# Reading the interface of a minibinder and a phospholipid transport protein

The target is a phospholipid transport system substrate-binding protein from Dongia, or possibly one domain of it: MISRRTLLGSLAVAGAGMVLGPRRVLADAGVEATARITAFYDALLECMRNGAELGFDGRYRIIQPVLNDTFDVATMCRISVGPDWTAMSGEDKGAVLQTFDRYIVTTYAARFRSYSNQKFEIGAVKSAGEDRVLVETKLVRSNGEPVELNYLFRLNENAWRVIDIYLAGSISQMAQLRAEFAQSLRQGGATALVAQLEQKIQDLKKEA

The starting design is a 75-residue minibinder: MMIIFILIIHLLANNDNPELYKEIKKILEKYQKKFEKNGGFDEEIEEEFLKELKRFFKKNGLEEAQEELEKYLKN

The predicted pose of the binder on its target:
Amino acid sequence: MISRRTLLGSLAVAGAGMVLGPRRVLADAGVEATARITAFYDALLECMRNGAELGFDGRYRIIQPVLNDTFDVATMCRISVGPDWTAMSGEDKGAVLQTFDRYIVTTYAARFRSYSNQKFEIGAVKSAGEDRVLVETKLVRSNGEPVELNYLFRLNENAWRVIDIYLAGSISQMAQLRAEFAQSLRQGGATALVAQLEQKIQDLKKEA
Amino acid sequence: MMIIFILIIHLLANNDNPELYKEIKKILEKYQKKFEKNGGFDEEIEEEFLKELKRFFKKNGLEEAQEELEKYLKN
Repeated sequence: MISRRTLLGSLAVAGAGMVLGPRRVLADAGVEATARITAFYDALLECMRNGAELGFDGRYRIIQPVLNDTFDVATMCRISVGPDWTAMSGEDKGAVLQTFDRYIVTTYAARFRSYSNQKFEIGAVKSAGEDRVLVETKLVRSNGEPVELNYLFRLNENAWRVIDIYLAGSISQMAQLRAEFAQSLRQGGATALVAQLEQKIQDLKKEA
Repeated sequence: MMIIFILIIHLLANNDNPELYKEIKKILEKYQKKFEKNGGFDEEIEEEFLKELKRFFKKNGLEEAQEELEKYLKN
């Protein structure tokens, strides 16, 4: 049986406000993660509402800094490349990462250029493991069921950043990218992957 | 080629047909499960997935998405 002194001592440590329980750590992570997704969605909405006036270059300039602040692009790149990453030279890793970053930003800049009264709603934050939280969001359309877009955040270097996006609650973006890159990596490693991504960037820019 | 995931989000954002979301969700869930059961990438599973996506885009009159997918398939 725990004595009243032992219980009071435990409460005093918790009452000092310096000991964060799991729910308080989750709340702090949630505040930071929600703020990052809010900034990202605000940038996307600006590009959608002003797409033609901004042009591709204008949309790219708006999206690039917020995407790089919100997404852990380096981790996403390494995961998308998979086992071949470890064997790459530092030069090849740099080329792949630089091109991957441009590819992701280019994709958003090319695609998010028109507005049809869409809304983004940010909802629950859930623990997804020790240095991971999941932020649930919805793309709300004028008609039909809202589209679930859930963001997996990881704590890295004292910042919470996105490492995966789940469409419809369960469909991983990183799994799709891993599958997409595998053929180029098998055929010609880092050089083939960079060439593939450069071609995709040029194709996207033609549409913009 | 483009990231298929972001292409699909874009299409859903700009099309409020509720059947599109329902159908594409089923296709994506089916093939994610197949890749997971296989332990990762497999060329035959990818070919099945891309063929099903092509049929979905054609069925729903999504010409831009169909063109992007055809470029990925090398014509």

The binder's first helix lies against target T107, Y108 and R111 and the strand residues V147, L149, I165 and L167. Its second helix runs beside the target loop from A168 to S172, and polar contacts reach target S114, Q118 and R141 to N143.

Structures and binding outcomes alike are computer predictions, not measurements. Each trial mutates the incumbent, the best design so far, and is compared with it. Mutations always refer to the binder.

## Helix 1 and the polar edges of the site

Q: Trial 1 is I3N+I6M. Binder I3 packs on target Y103 and hydrogen-bonds to it through its backbone, while I6 rests on target T107, Y108 and R111. What happens?

A: The variant is predicted to bind more tightly and becomes the incumbent. N3 only grazes the target, while M6 keeps target T107 and Y108 and trades R111 for F112. Binder I8 and I9 also settle onto target L167. Flexible methionine may fit this aromatic patch better than branched isoleucine, though neither mutation is tried alone.

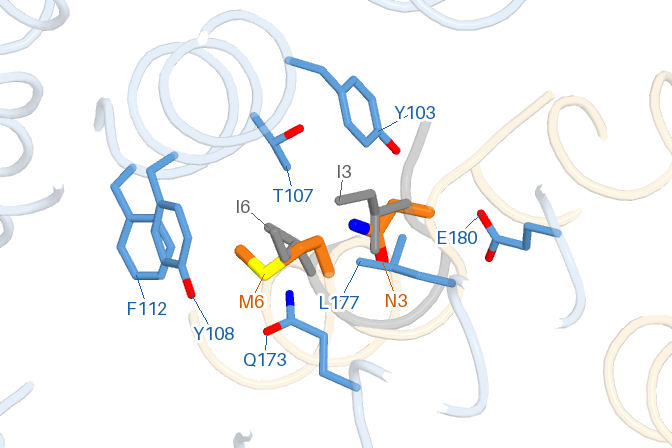
I6M and I3N near target Y103, T107, Y108 and F112, with old side chains gray, new ones orange and target residues blue. Throughout, dashed lines are the polar contacts of just the one model drawn; a bond that most other predictions lack is treated as absent in the text.

Q: Binder D16 hydrogen-bonds to target S142 and, by its backbone, N143, while E43 just brushes target R186. How does trial 2, D16L+E43Y, fare?

A: Predicted binding is much weaker, and no reliable pose emerges. Leucine cannot make aspartate's side-chain hydrogen bond, and the binder loses two negative charges. Either mutation could be responsible.

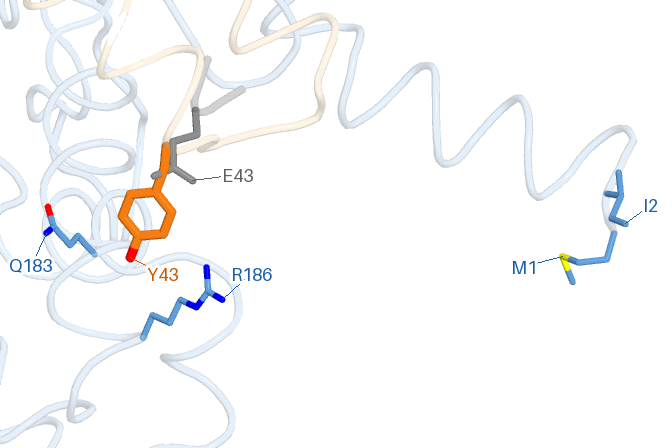
E43Y with target Q183 and R186.

Q: Trial 3 tries N3K+E68Y. Binder N3 lies loosely near target Y103 and E180, and E68 forms a salt bridge with target R111 while sitting close to the like-charged E207. What follows?

A: This pair is also predicted to bind far more weakly, with no dependable placement on the target. Tyrosine cannot keep the salt bridge, a plausible cost, but the lysine may contribute too.

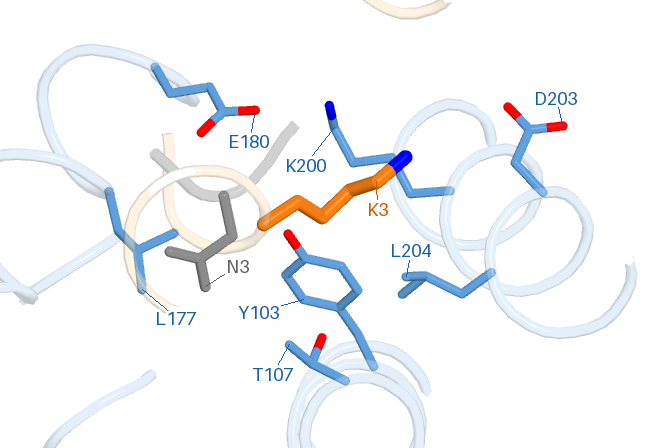
N3K among target Y103, T107, L177 and E180.

Q: Binder L7 has only slight contact with target R111, as N17 does with target R141. What does L7W+N17D do in trial 4?

A: It is predicted to bind more weakly. W7 packs against target R111, D17 still only skims target R141, and binder F5 loses target Y166. The contacts give no clear cause, but added packing does not guarantee a better design.

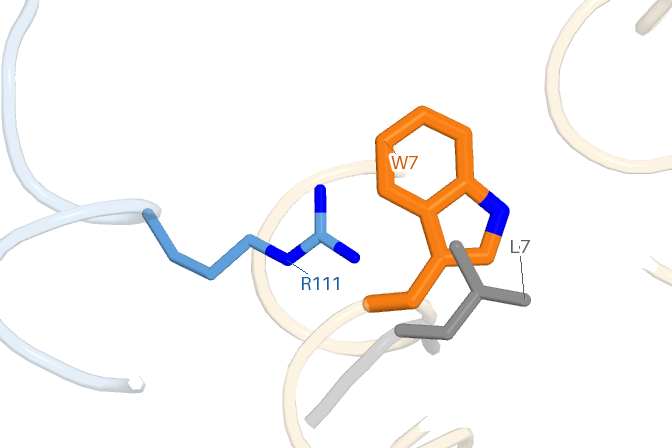
L7W beside target R111.

Q: Trial 5 makes E68F alone, replacing the glutamate that pairs with target R111 near E207. What is the result?

A: The prediction is weaker binding. F68 hardly reaches target R111, and binder F5 loses target Y166 and I171. The salt bridge seems worth more than relief from the nearby negative charge, which also fits the result with tyrosine here.

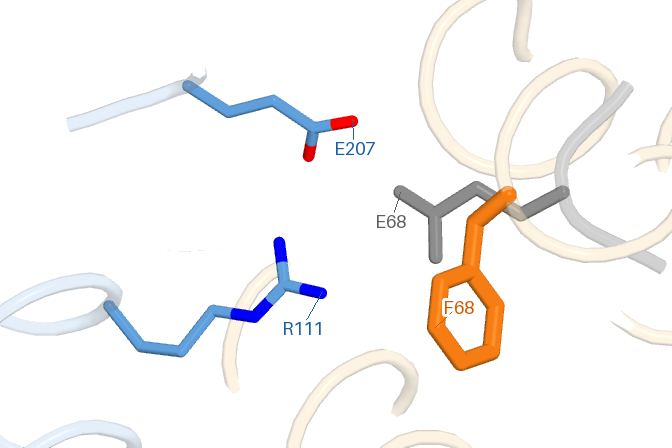
E68F with target R111 and E207.

## Helix 2 and the target loops

Q: Binder Q32 packs on target S170 and I171. What comes of shortening it with Q32S in trial 6?

A: The design is predicted to bind much more tightly and takes over as incumbent. S32 hydrogen-bonds to the backbone of target A168 and S170 and packs on A168 and I171. Binder A13, N14 and N15 gain hydrogen bonds to target R141, Q118 and N143, respectively. A short polar side chain probably lets the helix nestle against the loop while satisfying its exposed backbone.

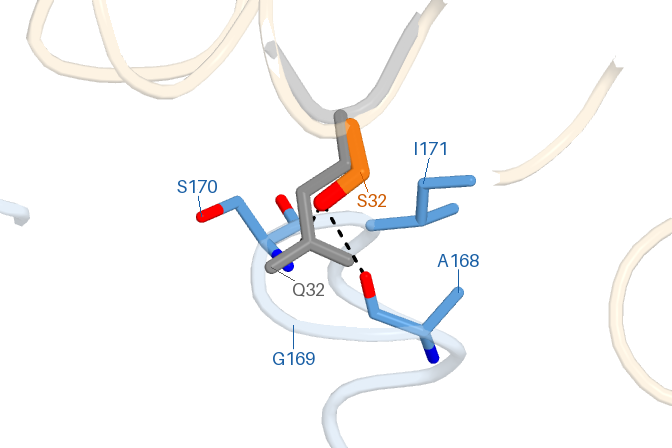
Q32S at target A168 to I171, with the old binder laid onto the new pose.

Q: Trial 7 is F5Q+F35L. Binder F5 rests on target I165, L167, S172 and Q173, and F35 on target I171. How does the pair do?

A: It is predicted to bind far more weakly. Q5 hydrogen-bonds to target Q173 and the backbone of I171 and S172, but loses I165. L35 makes no lasting contact, and the hydrogen bonds just gained by binder residues 13 to 15 disappear. The new polar contacts apparently cannot replace the packing of the two rings.

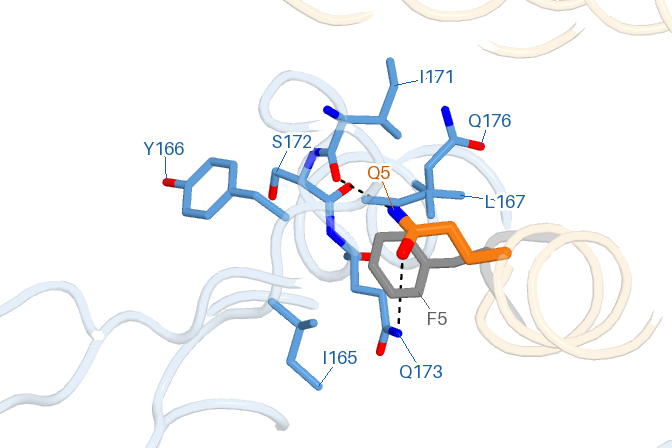
F5Q among target I165, L167, I171, S172 and Q173.

Q: The backbone of binder N15 hydrogen-bonds to target N143, and F49 lightly touches target I171 and Q176. What about N15T+F49Y in trial 8?

A: Much tighter binding is predicted, making this the incumbent. The T15 backbone bonds to target R141 as well as N143, while Y49 remains a glancing contact. Binder K25 gains a hydrogen bond to the backbone of target P146, L28 reaches target A168, and E46 reaches target Q176. Threonine may shape the loop and tyrosine may adjust helix packing, but their shares cannot be separated.

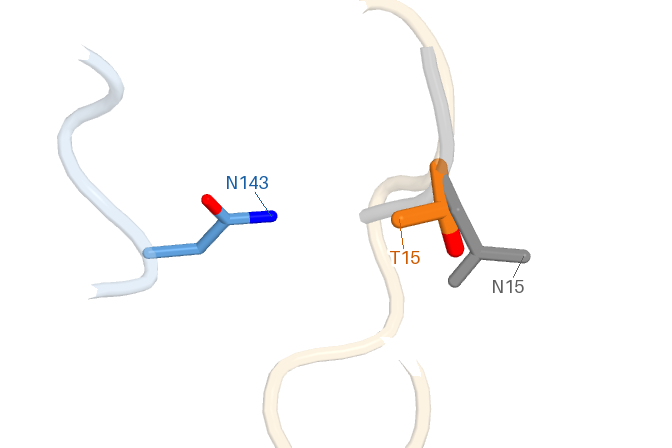
N15T beside target N143.

Q: Trial 9 combines L28A+N75Q. Binder L28 packs on target L167, A168 and I171, and the terminal N75 grazes target Q183. What happens?

A: This variant is predicted to bind much more weakly. A28 retains only target I171, Q75 has no steady partner, and binder A13 and T15 lose their hydrogen bonds to the target R141 to N143 loop. Lost hydrophobic bulk at position 28 is the likelier cause.

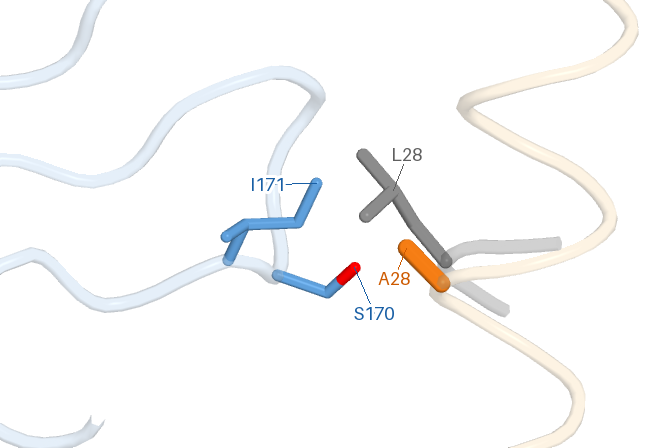
L28A near target S170 and I171, with the old binder laid onto the new pose.

Q: Trial 10 makes L28A by itself, again trimming the side chain that spans target L167, A168 and I171. How does it compare with the incumbent?

A: Again the design is predicted to bind far more weakly, this time without a credible pose. L28A is therefore enough to cause a large loss, presumably because alanine is too short to fill this nonpolar space.

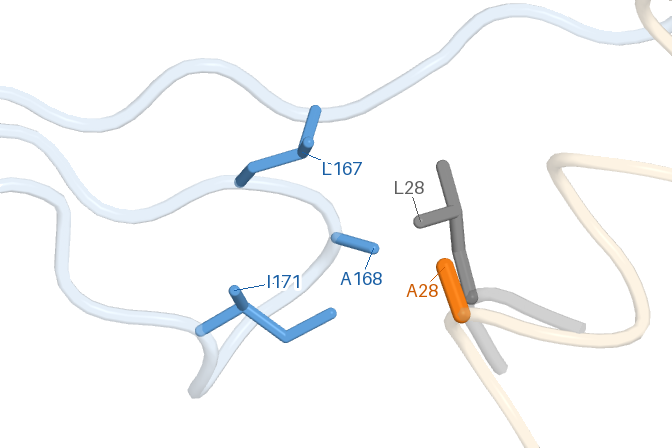
L28A at target L167, A168 and I171, with the variant laid onto the earlier design's pose.

## The surface from target L167 to A179

Q: Binder F41, in a loop, covers target A175 and A179. What does F41M bring in trial 11?

A: Predicted binding weakens. M41 holds only target A175, and binder E46 stops packing on target Q176, although binder Y72 gains packing on target A179. A broad ring probably covers these small alanines better than a slender chain does.

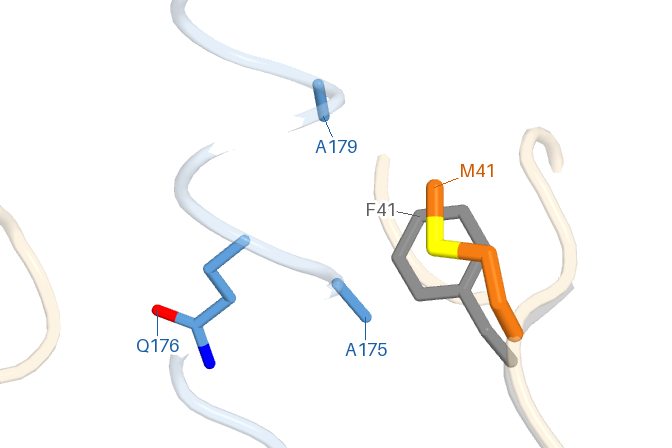
F41M with target A175, Q176 and A179.

Q: Binder I8 packs on target L167. Trial 12 swaps it for its isomer with I8L. What is the effect?

A: The variant is predicted to bind much more weakly. L8 still meets target L167, but the pose shifts: binder F5 leaves target I171 and H10 leaves target R111. New salt bridges, from binder K25 to target E148 and binder E43 to target R186, do not compensate. Isoleucine's branching may help set how the helix sits.

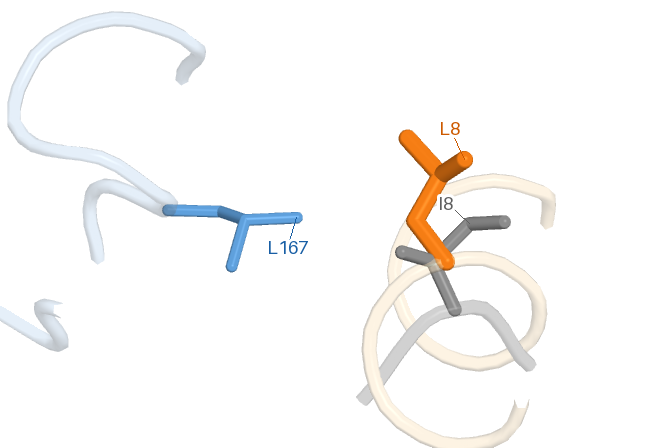
I8L against target L167.

Q: Binder Y49 makes only faint contact with target I171 and Q176. How does Y49T fare in trial 13?

A: Far weaker binding is predicted, and no trustworthy pose is found. Such slight contacts do not explain the loss. Both phenylalanine and tyrosine support a pose, so a large ring here may brace the binder's own fold.

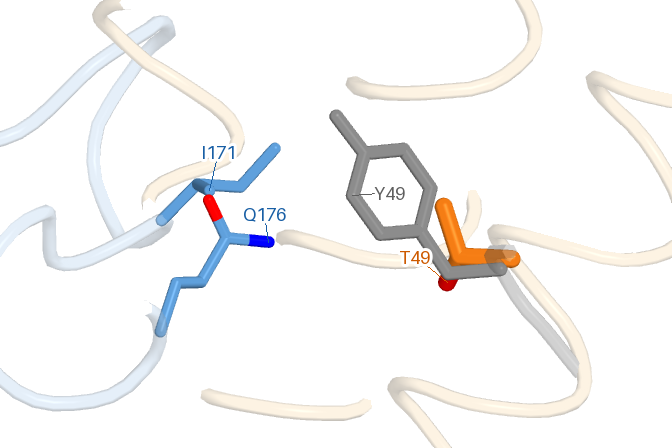
Y49T near target I171 and Q176, with the variant laid onto the earlier design's pose.

## Helices 1 and 2 along the target strands

Q: Trial 14 is A13M+N75Q. The backbone of binder A13 hydrogen-bonds to target Q118 and R141, and N75 brushes target Q183. What changes?

A: Predicted binding is about the same, so the incumbent stays. M13 keeps the backbone bonds and adds packing on target M48, F112 and L139, while Q75 remains peripheral. Losses elsewhere, including binder I9 on target L167 and L28 on target A168, may offset the extra packing.

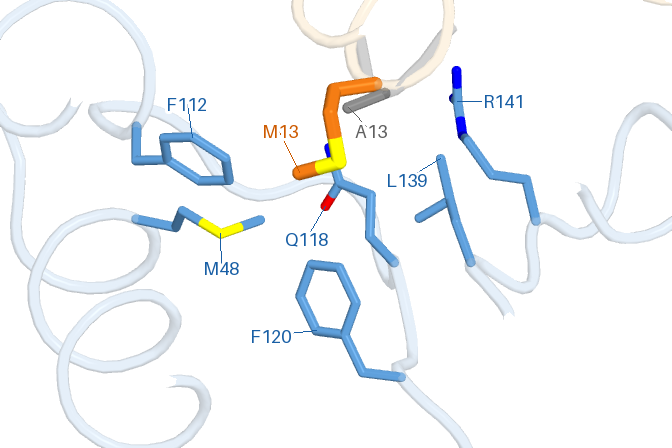
A13M among target M48, F112, Q118, L139 and R141.

Q: Binder F5 packs on target I165, L167 and I171 to Q173, whereas I24 has no regular target partner. What does trial 15, F5Q+I24T, give?

A: The pair is predicted to bind more weakly. Q5 touches only target Q173, T24 stays out of contact, and binder I8 loses target L167. Both trials containing F5Q point to a need for a nonpolar side chain here, though neither isolates it.

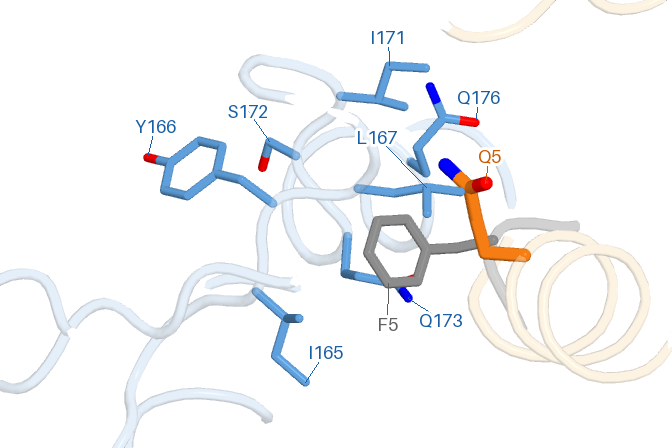
F5Q with target I165, L167, I171, S172 and Q173.

Q: Binder Y21 lies on target R141, N143 and G144 and hydrogen-bonds to the E145 backbone. Binder E46 packs on and hydrogen-bonds to target Q176. What follows from Y21W+E46D in trial 16?

A: The design is predicted to bind much more weakly. W21 moves onto target E145 and V147 without the hydrogen bond, and D46 scarcely reaches target Q176. Tryptophan lacks tyrosine's hydroxyl and aspartate is shorter than glutamate, so either could spoil a close polar fit.

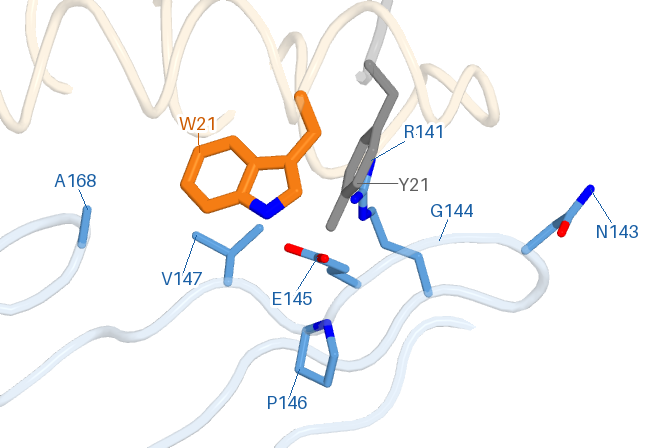
Y21W beside target R141 and N143 to V147.

Q: Binder K25 packs on target E145 and V147 and hydrogen-bonds to the P146 backbone. What does K25Q do in trial 17?

A: Predicted binding is essentially unchanged, and the incumbent stands. Q25 keeps those contacts and adds a hydrogen bond to the target E145 backbone. Reach and a hydrogen-bond donor seem to matter more here than charge.

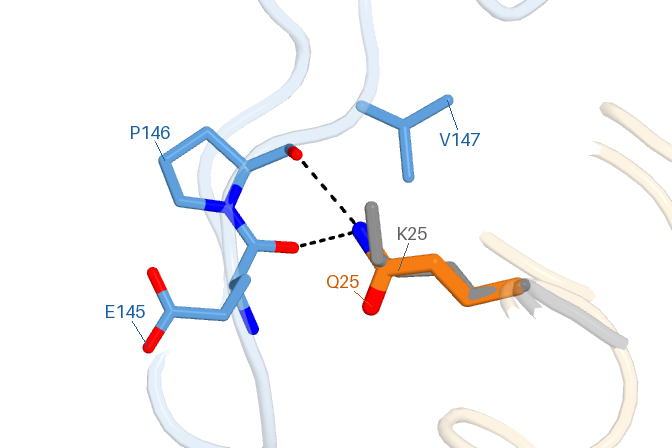
K25Q with target E145, P146 and V147.

## What this target wants from a binder

The best design comes from trial 8 and carries I3N+I6M+N15T+Q32S+F49Y. It has a confidently modelled interface and is predicted to bind much more tightly than the starting design.

Its sequence is: MMNIFMLIIHLLANTDNPELYKEIKKILEKYSKKFEKNGGFDEEIEEEYLKELKRFFKKNGLEEAQEELEKYLKN

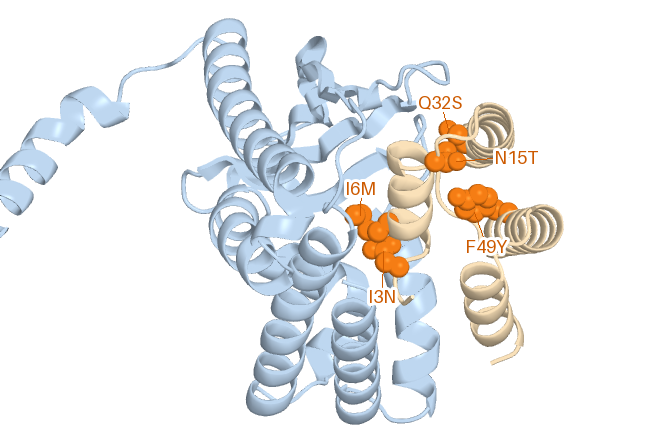
The final complex, with the target pale blue, the binder pale orange and side chains that differ from the start as orange spheres.

The predictions favor a closely fitted hydrophobic center over target L167 and I171, built from binder F5, I8, I9, L28 and F35. The clearest evidence is for leucine's bulk at 28 and isoleucine's shape at 8. Beside this center, they favor small, polar S32 against the backbone of target A168 and S170, and a ring at binder 41 over target A175 and A179. M6 covers target Y108 and F112, although its benefit is never isolated.

Around the edge, the favored design hydrogen-bonds to the target loop from R141 to P146 through the backbone of binder residues 12, 13 and 15 and through Y21 and K25. Glutamine serves about as well at 25. Binder E46 reaches target Q176, and E68 supplies a salt bridge, to target R111 in earlier designs and K200 in this one. Position 49 appears to need a large aromatic side chain despite its slight contact.

The predictions argue against shrinking binder 28 or 49, making 5 polar, or putting a ring in place of E68. They also warn against assuming that a similar side chain is a safe substitute, or that extra contacts will help when the central packing is disturbed.